The target is a Rap1a immunity protein domain-containing protein from Pseudomonas.

Target sequence (possibly a single domain): MDGVYMGYISGVSDFSNGILYCAPPGVTNGQNVAVVTKFLKANPEKWTEQAASLIVQALTKAYPACKTK

Starting nanobody, numbered sequentially along the chain: QVQLVESGGGLVQAGGSLRLSCAVSGRDPNAIFLGWFRQAPGKEREFVATIEYDGGFTLYADSVKGRFTISRDTAKNMVFLQMNSLKIEDTALYYCAVMRDSYDPSRGKYLFPAYWGQGTQVTVSS

Computed backbone of the complex, before any changes:
């Protein structure tokens, strides 16, 4: 895969999900990989940015903010 | 190694403003985000805002969006949180943090909030 691996996306989402955004119940790491891949393909101008930042950007665009509480 | 020192907290009336500062010393080439978190008495620590270490991406919790602004002075290695239209619910201990790429042989690369300041208290009174 083009330098983005399922394991690393999981490593970012383990921290970021539930804190920076809240994915709906049942979202899988495979779905997160698809979301990140779509984001990267749509945004080639961002390919020089840090990978963890791009992963967070993709997931925060796809999933809602966490509800207050 | 990175060290973080917050300042600018204090007592302020609802509707007022405060600006928090975080002085960052040291370097970590794997740092990804600088951010602000807060913890009110009896509650879990919650995300407030983050800014990309080497870029322009920012993200805010819904509860502060439109009222708080995170910014950076790269030359002085500082991060700021401008807090406007403060509410009693914003009362908390505010922490500056750095989230970095980390590595563990069993899990590989992962994002981790490796560095934290001691916190600065913000108290909003009615």
């Amino acid at each position: 895969m083009d330098g983005v691996y399922m394991g690393y996306i999981s490593g970012v989402s383990d921290f970021s999900n539930g804190i920076l955004y809240c994915a709906p119940p049942g979202v899988t790491n495979g779905q997160n990989v698809a979301v990140v891949t779509k984001f990267l393909k749509a945004n080639p101008e961002k390919w020089t940015e840090q990978a963890a930042s791009l992963i967070v950007q993709a997931l925060t665009k796809a999933y809602p903010a966490c509800k207050t509480k | 190694q990175v060290q973080l020192v917050e300042s600018g907290g204090g007592l302020v009336q609802a509707g007022g403003s405060l600006r928090l500062s975080c002085a960052v010393s040291g370097r970590d080439p794997n740092a990804i985000f600088l951010g602000w978190f807060r913890q009110a008495p009896g509650k879990e620590r919650e995300f407030v805002a983050t800014i990309e270490y080497d870029g322009g991406f920012t993200l805010y919790a819904d509860s502060v969006k439109g009222r708080f602004t995170i910014s950076r002075d790269t030359a002085k290695n500082m991060v700021f949180l401008q807090m406007n239209s403060l509410k009693i619910e914003d009362t908390a201990l505010y922490y500056c943090a750095v989230m970095r790429d980390s590595y563990d042989p069993s899990r590989g690369k992962y994002l981790f909030p490796a560095y934290w300041g001691q916190g600065t208290q913000v108290t909003v009174s009615s």

All structures and outcomes here are computed predictions, not experimental measurements.

## Step 1

Q: Is F33->W + D54->E + L111->M predicted to make the nanobody a weaker binder?

A: Yes, far weaker, with no reliable bound structure. Binder F33 lies against target S53 and V56, while D54 only grazes target Q50. Binder L111 touches target V12 and F15 and forms a backbone hydrogen bond with G11. Tryptophan may crowd its site, but the replacements can't be judged separately. The template, the best design so far, changes only on an improvement, so it remains the starting nanobody.

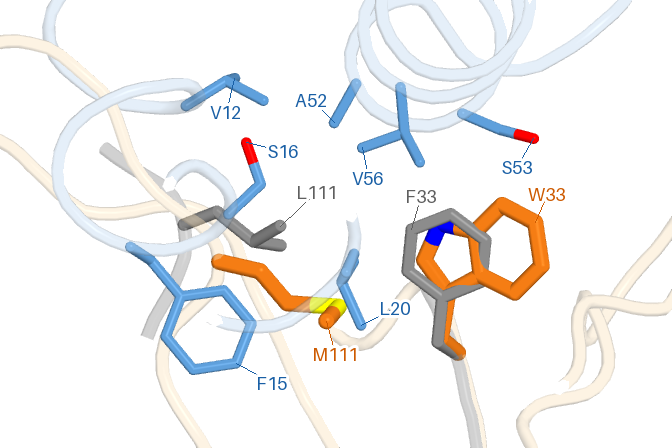
L111->M and F33->W overlaid on the template's pose near target V12, F15, S53 and V56, with old side chains gray, new ones orange and target residues blue. Each close-up shows one of several predicted models, with close polar atoms joined by dashes; some don't hold up in repeat predictions, and the text doesn't count them.

## Step 2

Q: Is P29->A + F57->G + Y110->V predicted to bind more strongly or weakly than the template?

A: Much more weakly, without a dependable pose. Binder P29 only brushes target Q50, but F57 rests on target Q57 and Y110 covers target G11. Removing both aromatic rings probably sacrifices useful contact surface.

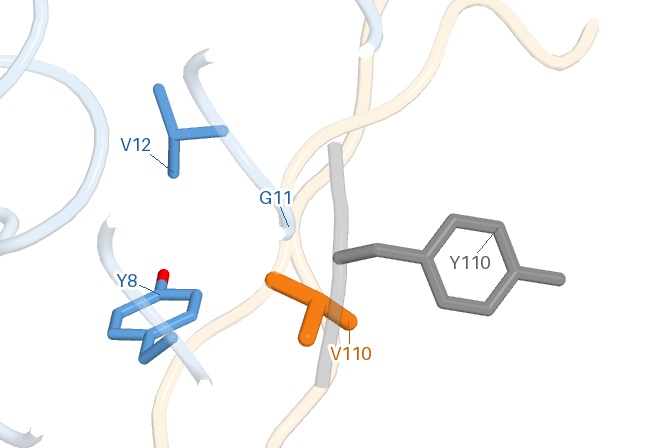
Y110->V overlaid on the template's pose near target Y8, G11 and V12.

## Step 3

Q: In deciding what to keep, should we expect F57->Y + D101->L + L111->A to bind worse?

A: Yes, far worse, and its placement is uncertain. Tyrosine only adds a hydroxyl at binder 57. Leucine, however, cannot make binder D101's side-chain hydrogen bond to target Y8, and alanine offers target V12 and F15 little to touch. Either loss could matter.

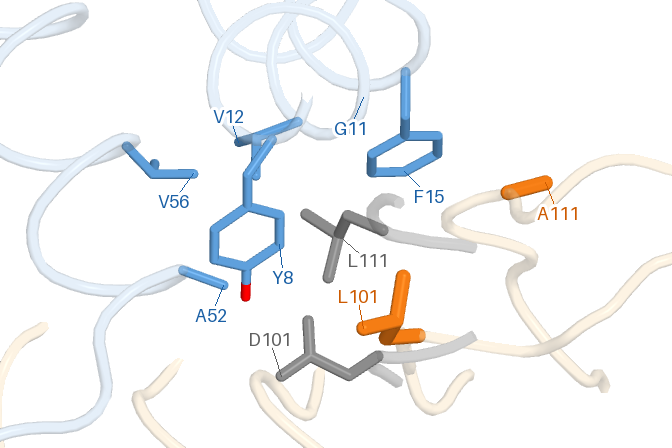
D101->L and L111->A overlaid on the template's pose near target Y8, V12 and F15.

## Step 4

Q: Does I32->P weaken the modelled interaction?

A: Yes, severely: this replacement alone leaves no trustworthy pose. Binder I32, in CDR1, touches target Q50, A52 and S53. Proline restricts the backbone and lacks an amide hydrogen, so it may distort the loop.

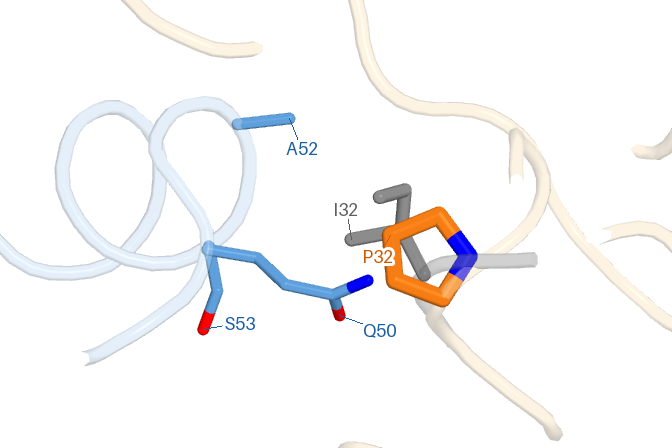
I32->P overlaid on the template's pose near target Q50, A52 and S53.

## Step 5

Q: Would F33->L + Y110->D + L111->F be expected to outcompete the template?

A: No, it would plausibly lose badly, and no clear pose emerges. Binder 33 loses its ring beside target V56, 110 brings a charge toward target G11, and 111 grows beside target V12 and F15. The cause is unresolved.

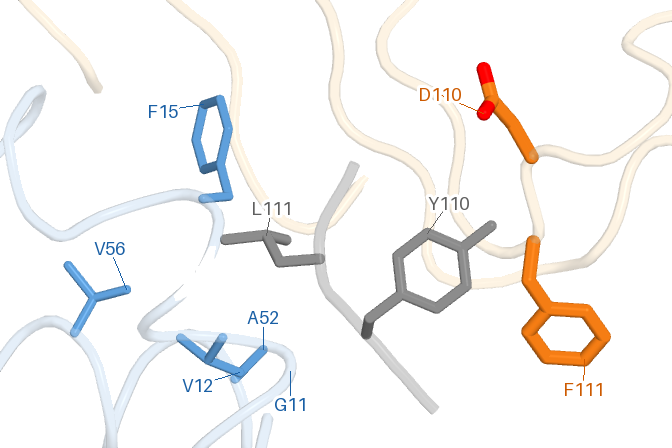
L111->F and Y110->D overlaid on the template's pose near target G11, V12 and F15.

## Step 6

Q: What's I32->Y + L59->S + K109->N likely to do to predicted binding?

A: Diminish it greatly, leaving the pose unsettled. Tyrosine may be too bulky against target A52 and S53. Serine gives up binder L59's nonpolar surface against target L20 and T60, and asparagine shortens the side chain resting on target Y8.

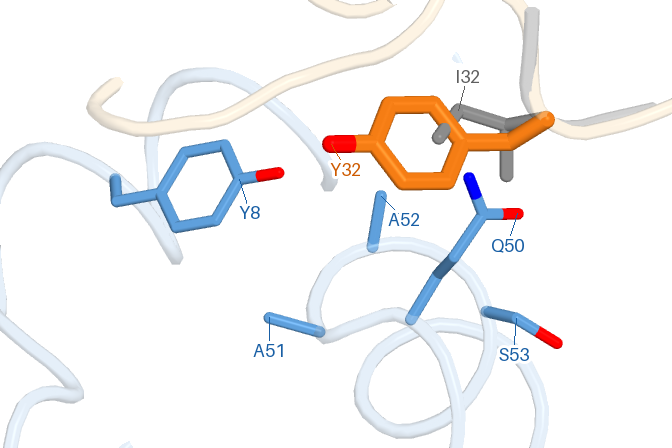
I32->Y overlaid on the template's pose near target Q50, A52 and S53.

## Step 7

Q: Does A31->V + R107->K + Y110->E make this a weaker binder in the prediction?

A: Yes, far weaker, with no credible docking. Binder A31 only skims target Q50. R107 forms a salt bridge with target D14, which the shorter lysine may not reach. Glutamate at 110 may be a poor substitute for a ring covering target G11.

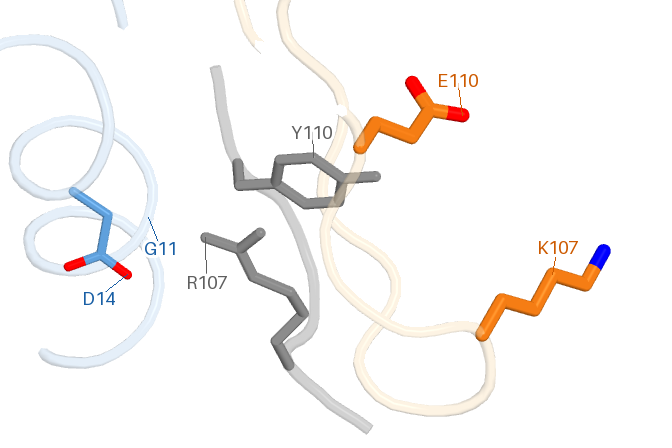
Y110->E and R107->K overlaid on the template's pose near target G11 and D14.

## Step 8

Q: Is P113->I a stronger or weaker predicted binder than the template?

A: Neither, about on par. Both side chains are nonpolar and meet target F15 from CDR3. Elsewhere, binder F57 gains contact with target V56 while I32 loses target Q50. The replacement looks tolerated but is not adopted here.

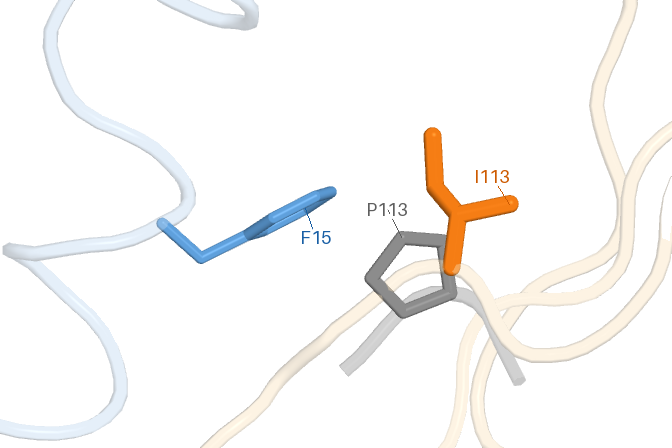
P113->I beside target F15.

## Step 9

Q: Should we expect I32->E + E52->N + K109->R to bind worse than the template?

A: Yes, much worse, with no dependable structure. Asparagine removes binder E52's charge near target E49, but glutamate at 32 puts a new charge against target A52 and S53. Arginine adds bulk by target Y8. Burying the glutamate is one plausible cost.

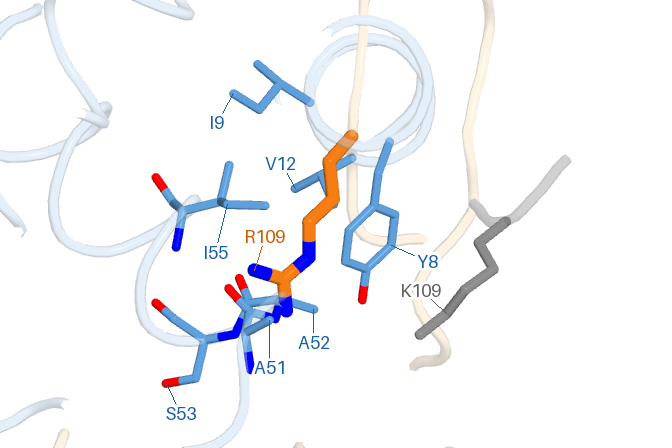
K109->R overlaid on the template's pose near target Y8, V12 and A52.

## Step 10

Q: Is F33->I + R107->S + K109->Y predicted to weaken the interaction?

A: Yes, sharply, and the pose becomes unreliable. Isoleucine lacks binder F33's flat face against target S53 and V56, serine cannot form a salt bridge with target D14, and tyrosine may crowd target Y8. Any of these could contribute.

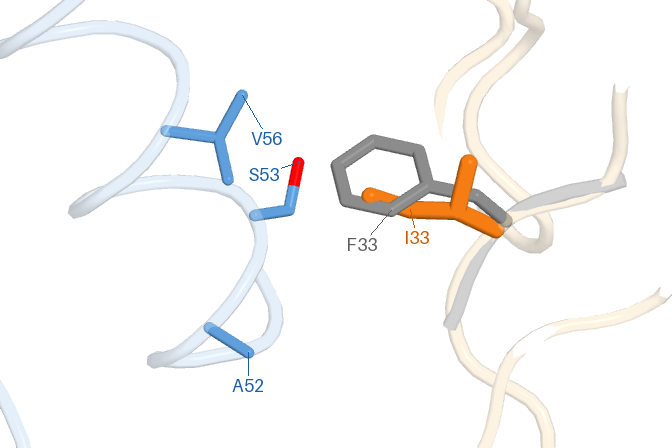
F33->I overlaid on the template's pose near target A52, S53 and V56.

## Step 11

Q: Would I32->V + G56->S + K109->H be predicted to outcompete the template?

A: Yes, plausibly, and it becomes the new template. Binder V32 keeps target A52 and S53 but lets go of Q50. H109 touches target Y8 as lysine did, and binder 56 has no lasting contact before or after. Compact valine and a small ring against Y8 may fit better, but the contacts don't clearly explain the gain.

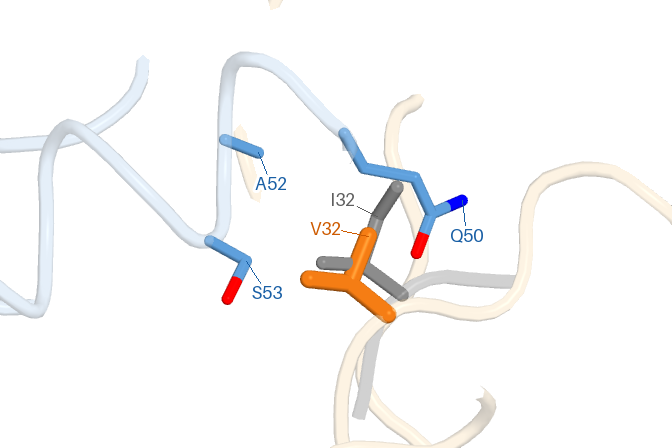
I32->V beside target Q50, A52 and S53.

## Step 12

Q: What's N30->P + F57->I + L59->T likely to do to modelled binding?

A: Reduce it drastically, with no settled pose. Binder N30 scarcely meets target Q50, though proline could bend CDR1. In CDR2, smaller branched side chains may cover target Q57, L20 and T60 less well than F57 and L59 do.

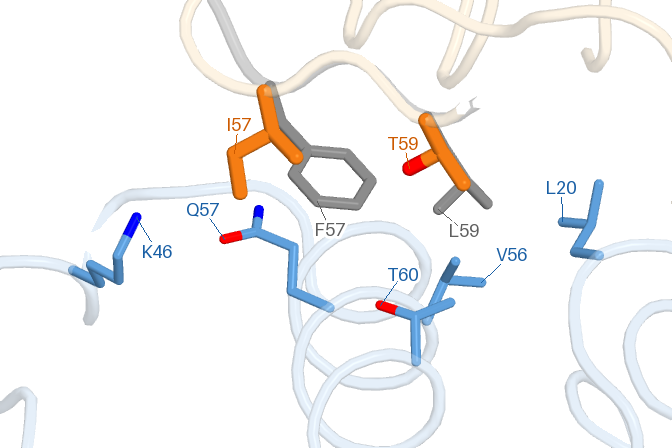
L59->T and F57->I overlaid on the template's pose near target L20, Q57 and T60.

## Step 13

Q: Is F33->M + D101->G + R107->G predicted to make a weaker binder?

A: Yes, far weaker, and it cannot be placed reliably. The glycines remove the side chains that bond to target Y8 and D14, and may loosen CDR3. Methionine also replaces a rigid ring with a flexible chain beside target V56.

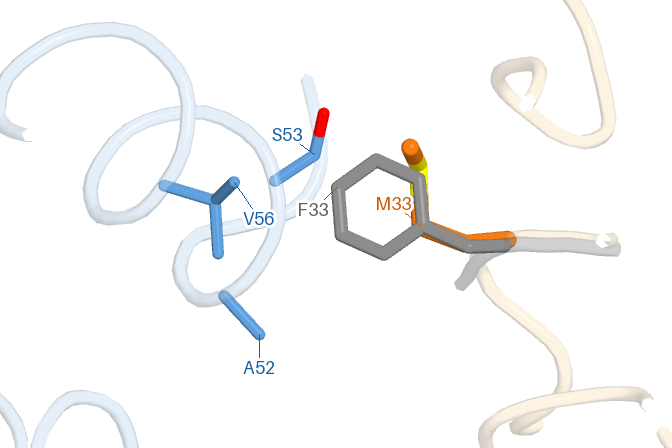
F33->M overlaid on the template's pose near target A52, S53 and V56.

## Step 14

Q: Is E52->S predicted to bind more strongly or weakly than the template?

A: More strongly, so it is carried forward. Binder E52 hydrogen-bonds to target S53 but sits near the similarly charged target E49. Serine gives up that bond and only grazes S53, while binder F57 gains target V56. Shedding charge and bulk probably outweighs the lost bond, although binder D54 now lies near E49.

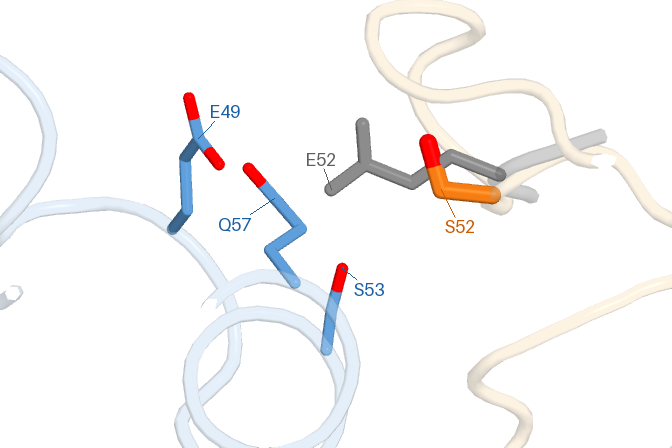
E52->S near target E49, S53 and Q57.

## Step 15

Q: Should we expect D101->N + R107->K + L111->F to bind worse than the template?

A: Yes, worse, though it retains a pose. Binder N101 preserves the hydrogen bond to target Y8, but K107 loses the salt bridge to target D14. F111 keeps target V12 and F15 and adds A52, yet loses the backbone bond to G11, and binder Y110 leaves G11 too. The larger ring may push this stretch of CDR3 off the helix.

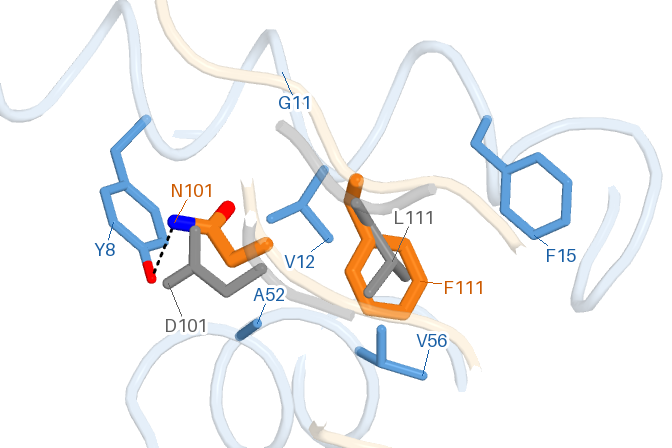
L111->F and D101->N near target Y8, G11, V12, F15 and A52.

## Step 16

Q: Does M99->L + D101->F + H109->R weaken the computed interaction?

A: Yes, greatly, leaving no convincing pose. Leucine keeps binder 99 nonpolar beside target F15. Phenylalanine cannot hydrogen-bond to target Y8, and together with the long arginine it may overfill the space around that ring.

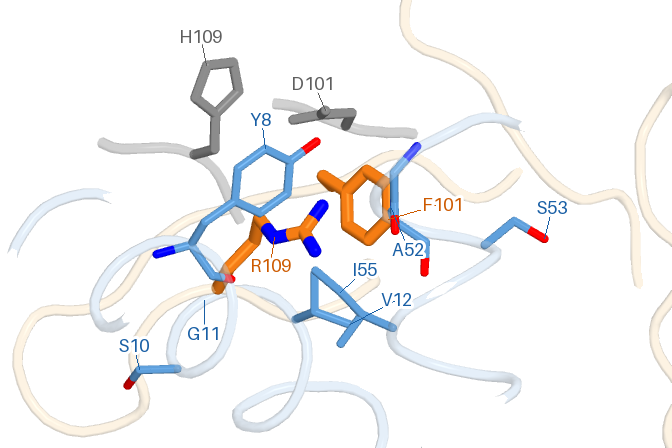
H109->R and D101->F overlaid on the template's pose near target Y8, G11 and V12.

## Step 17

Q: Would F57->L + L59->Q + D101->E be expected to outcompete the template?

A: No, it would plausibly lose by far, and its pose is uncertain. The binder loses a ring against target V56 and Q57 and turns polar beside target L20. Glutamate keeps D101's charge, but its extra length may misalign the bond to target Y8.

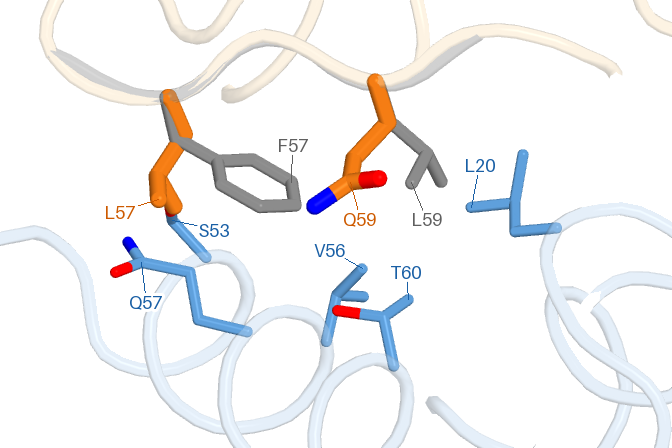
L59->Q and F57->L overlaid on the template's pose near target L20, V56, Q57 and T60.

## Step 18

Q: What's A31->I + Y53->R + P113->I likely to do to predicted binding?

A: Enhance it, and all three join the template. Binder R53 rests against target Q50, which tyrosine only brushed, and its charge may suit nearby target E49. I31 retains the backbone hydrogen bond to Q50 that A31 makes by this stage, and I113 keeps target F15. Binder framework residue F37 gains target I19, while F57 loses target V56. P113->I alone was neutral on an earlier template, hinting that the other replacements matter more.

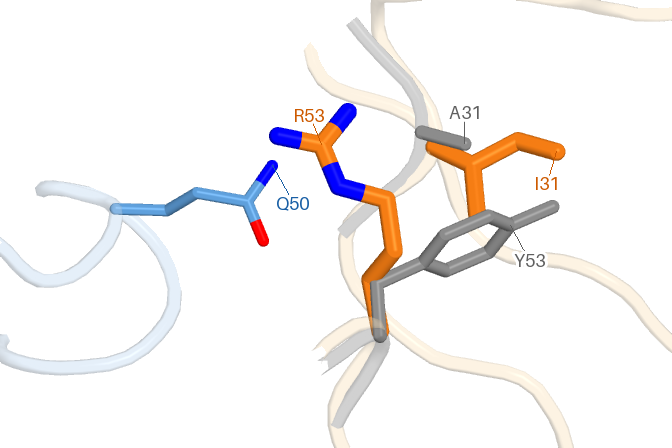
A31->I and Y53->R beside target Q50.

## Step 19

Q: Is R53->N + M99->Q + Y110->R predicted to make a weaker binder?

A: Yes, far weaker. Binder N53 only skims target Q50, and Q99 keeps target F15 with a more polar side chain. R110 touches target Y8 instead of G11, binder H109 loses Y8, and L111 loses both target V12 and its backbone bond to G11. Binder F112 gains target F15 and A52, but CDR3 appears to have slipped out of place.

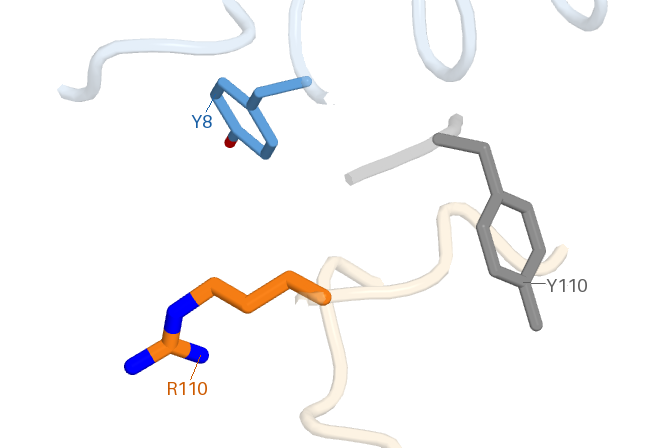
Y110->R beside target Y8, with the template overlaid on the new pose.

## What this target wants

The best design comes from step 18 and carries A31->I + I32->V + E52->S + Y53->R + G56->S + K109->H + P113->I. It has a confidently modelled interface and is predicted to bind far better than the start.

Final sequence: QVQLVESGGGLVQAGGSLRLSCAVSGRDPNIVFLGWFRQAPGKEREFVATISRDGSFTLYADSVKGRFTISRDTAKNMVFLQMNSLKIEDTALYYCAVMRDSYDPSRGHYLFIAYWGQGTQVTVSS

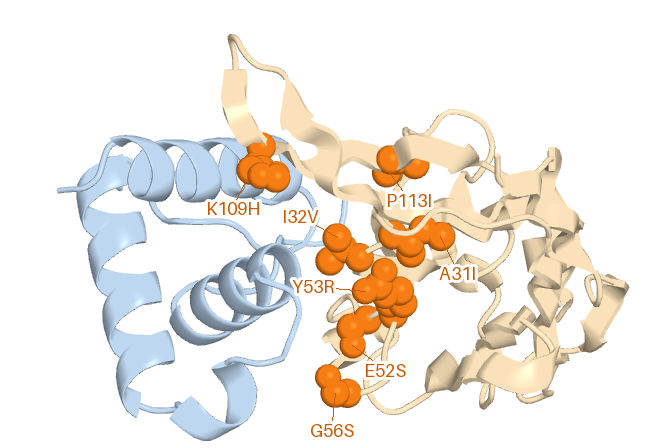
The whole final complex, with the target pale blue, the binder pale orange and side chains that differ from the start as orange spheres.

The predictions favor CDR3 lying closely along the target helix from Y8 to F15. Binder L111 covers V12 and F15 and bonds to G11 through its backbone, while Y110 lays its ring over G11. Nonpolar side chains at binder 99 and 113 flank target F15. Target Y8 suits a short hydrogen-bonding partner at binder 101, with histidine at 109. Binder R107's salt bridge to target D14 is absent from the final model, so it may be dispensable.

Along the target helix from A52 to T60, the predictions favor a compact nonpolar residue at binder 32, phenylalanines at 33 and 57, and leucine at 59. Binder L59, F47 and F37 cover the hydrophobic target loop at I19 and L20. Near target E49 and Q50, they favor small, neutral serine at binder 52, and the best design has arginine at 53.

The clearest things to avoid are proline at binder 32 and glutamate at 52. Variants that replace F33, F57, L59, Y110 or L111 are all predicted to bind worse, but those replacements always come with others, so they are reasons for caution rather than individual verdicts.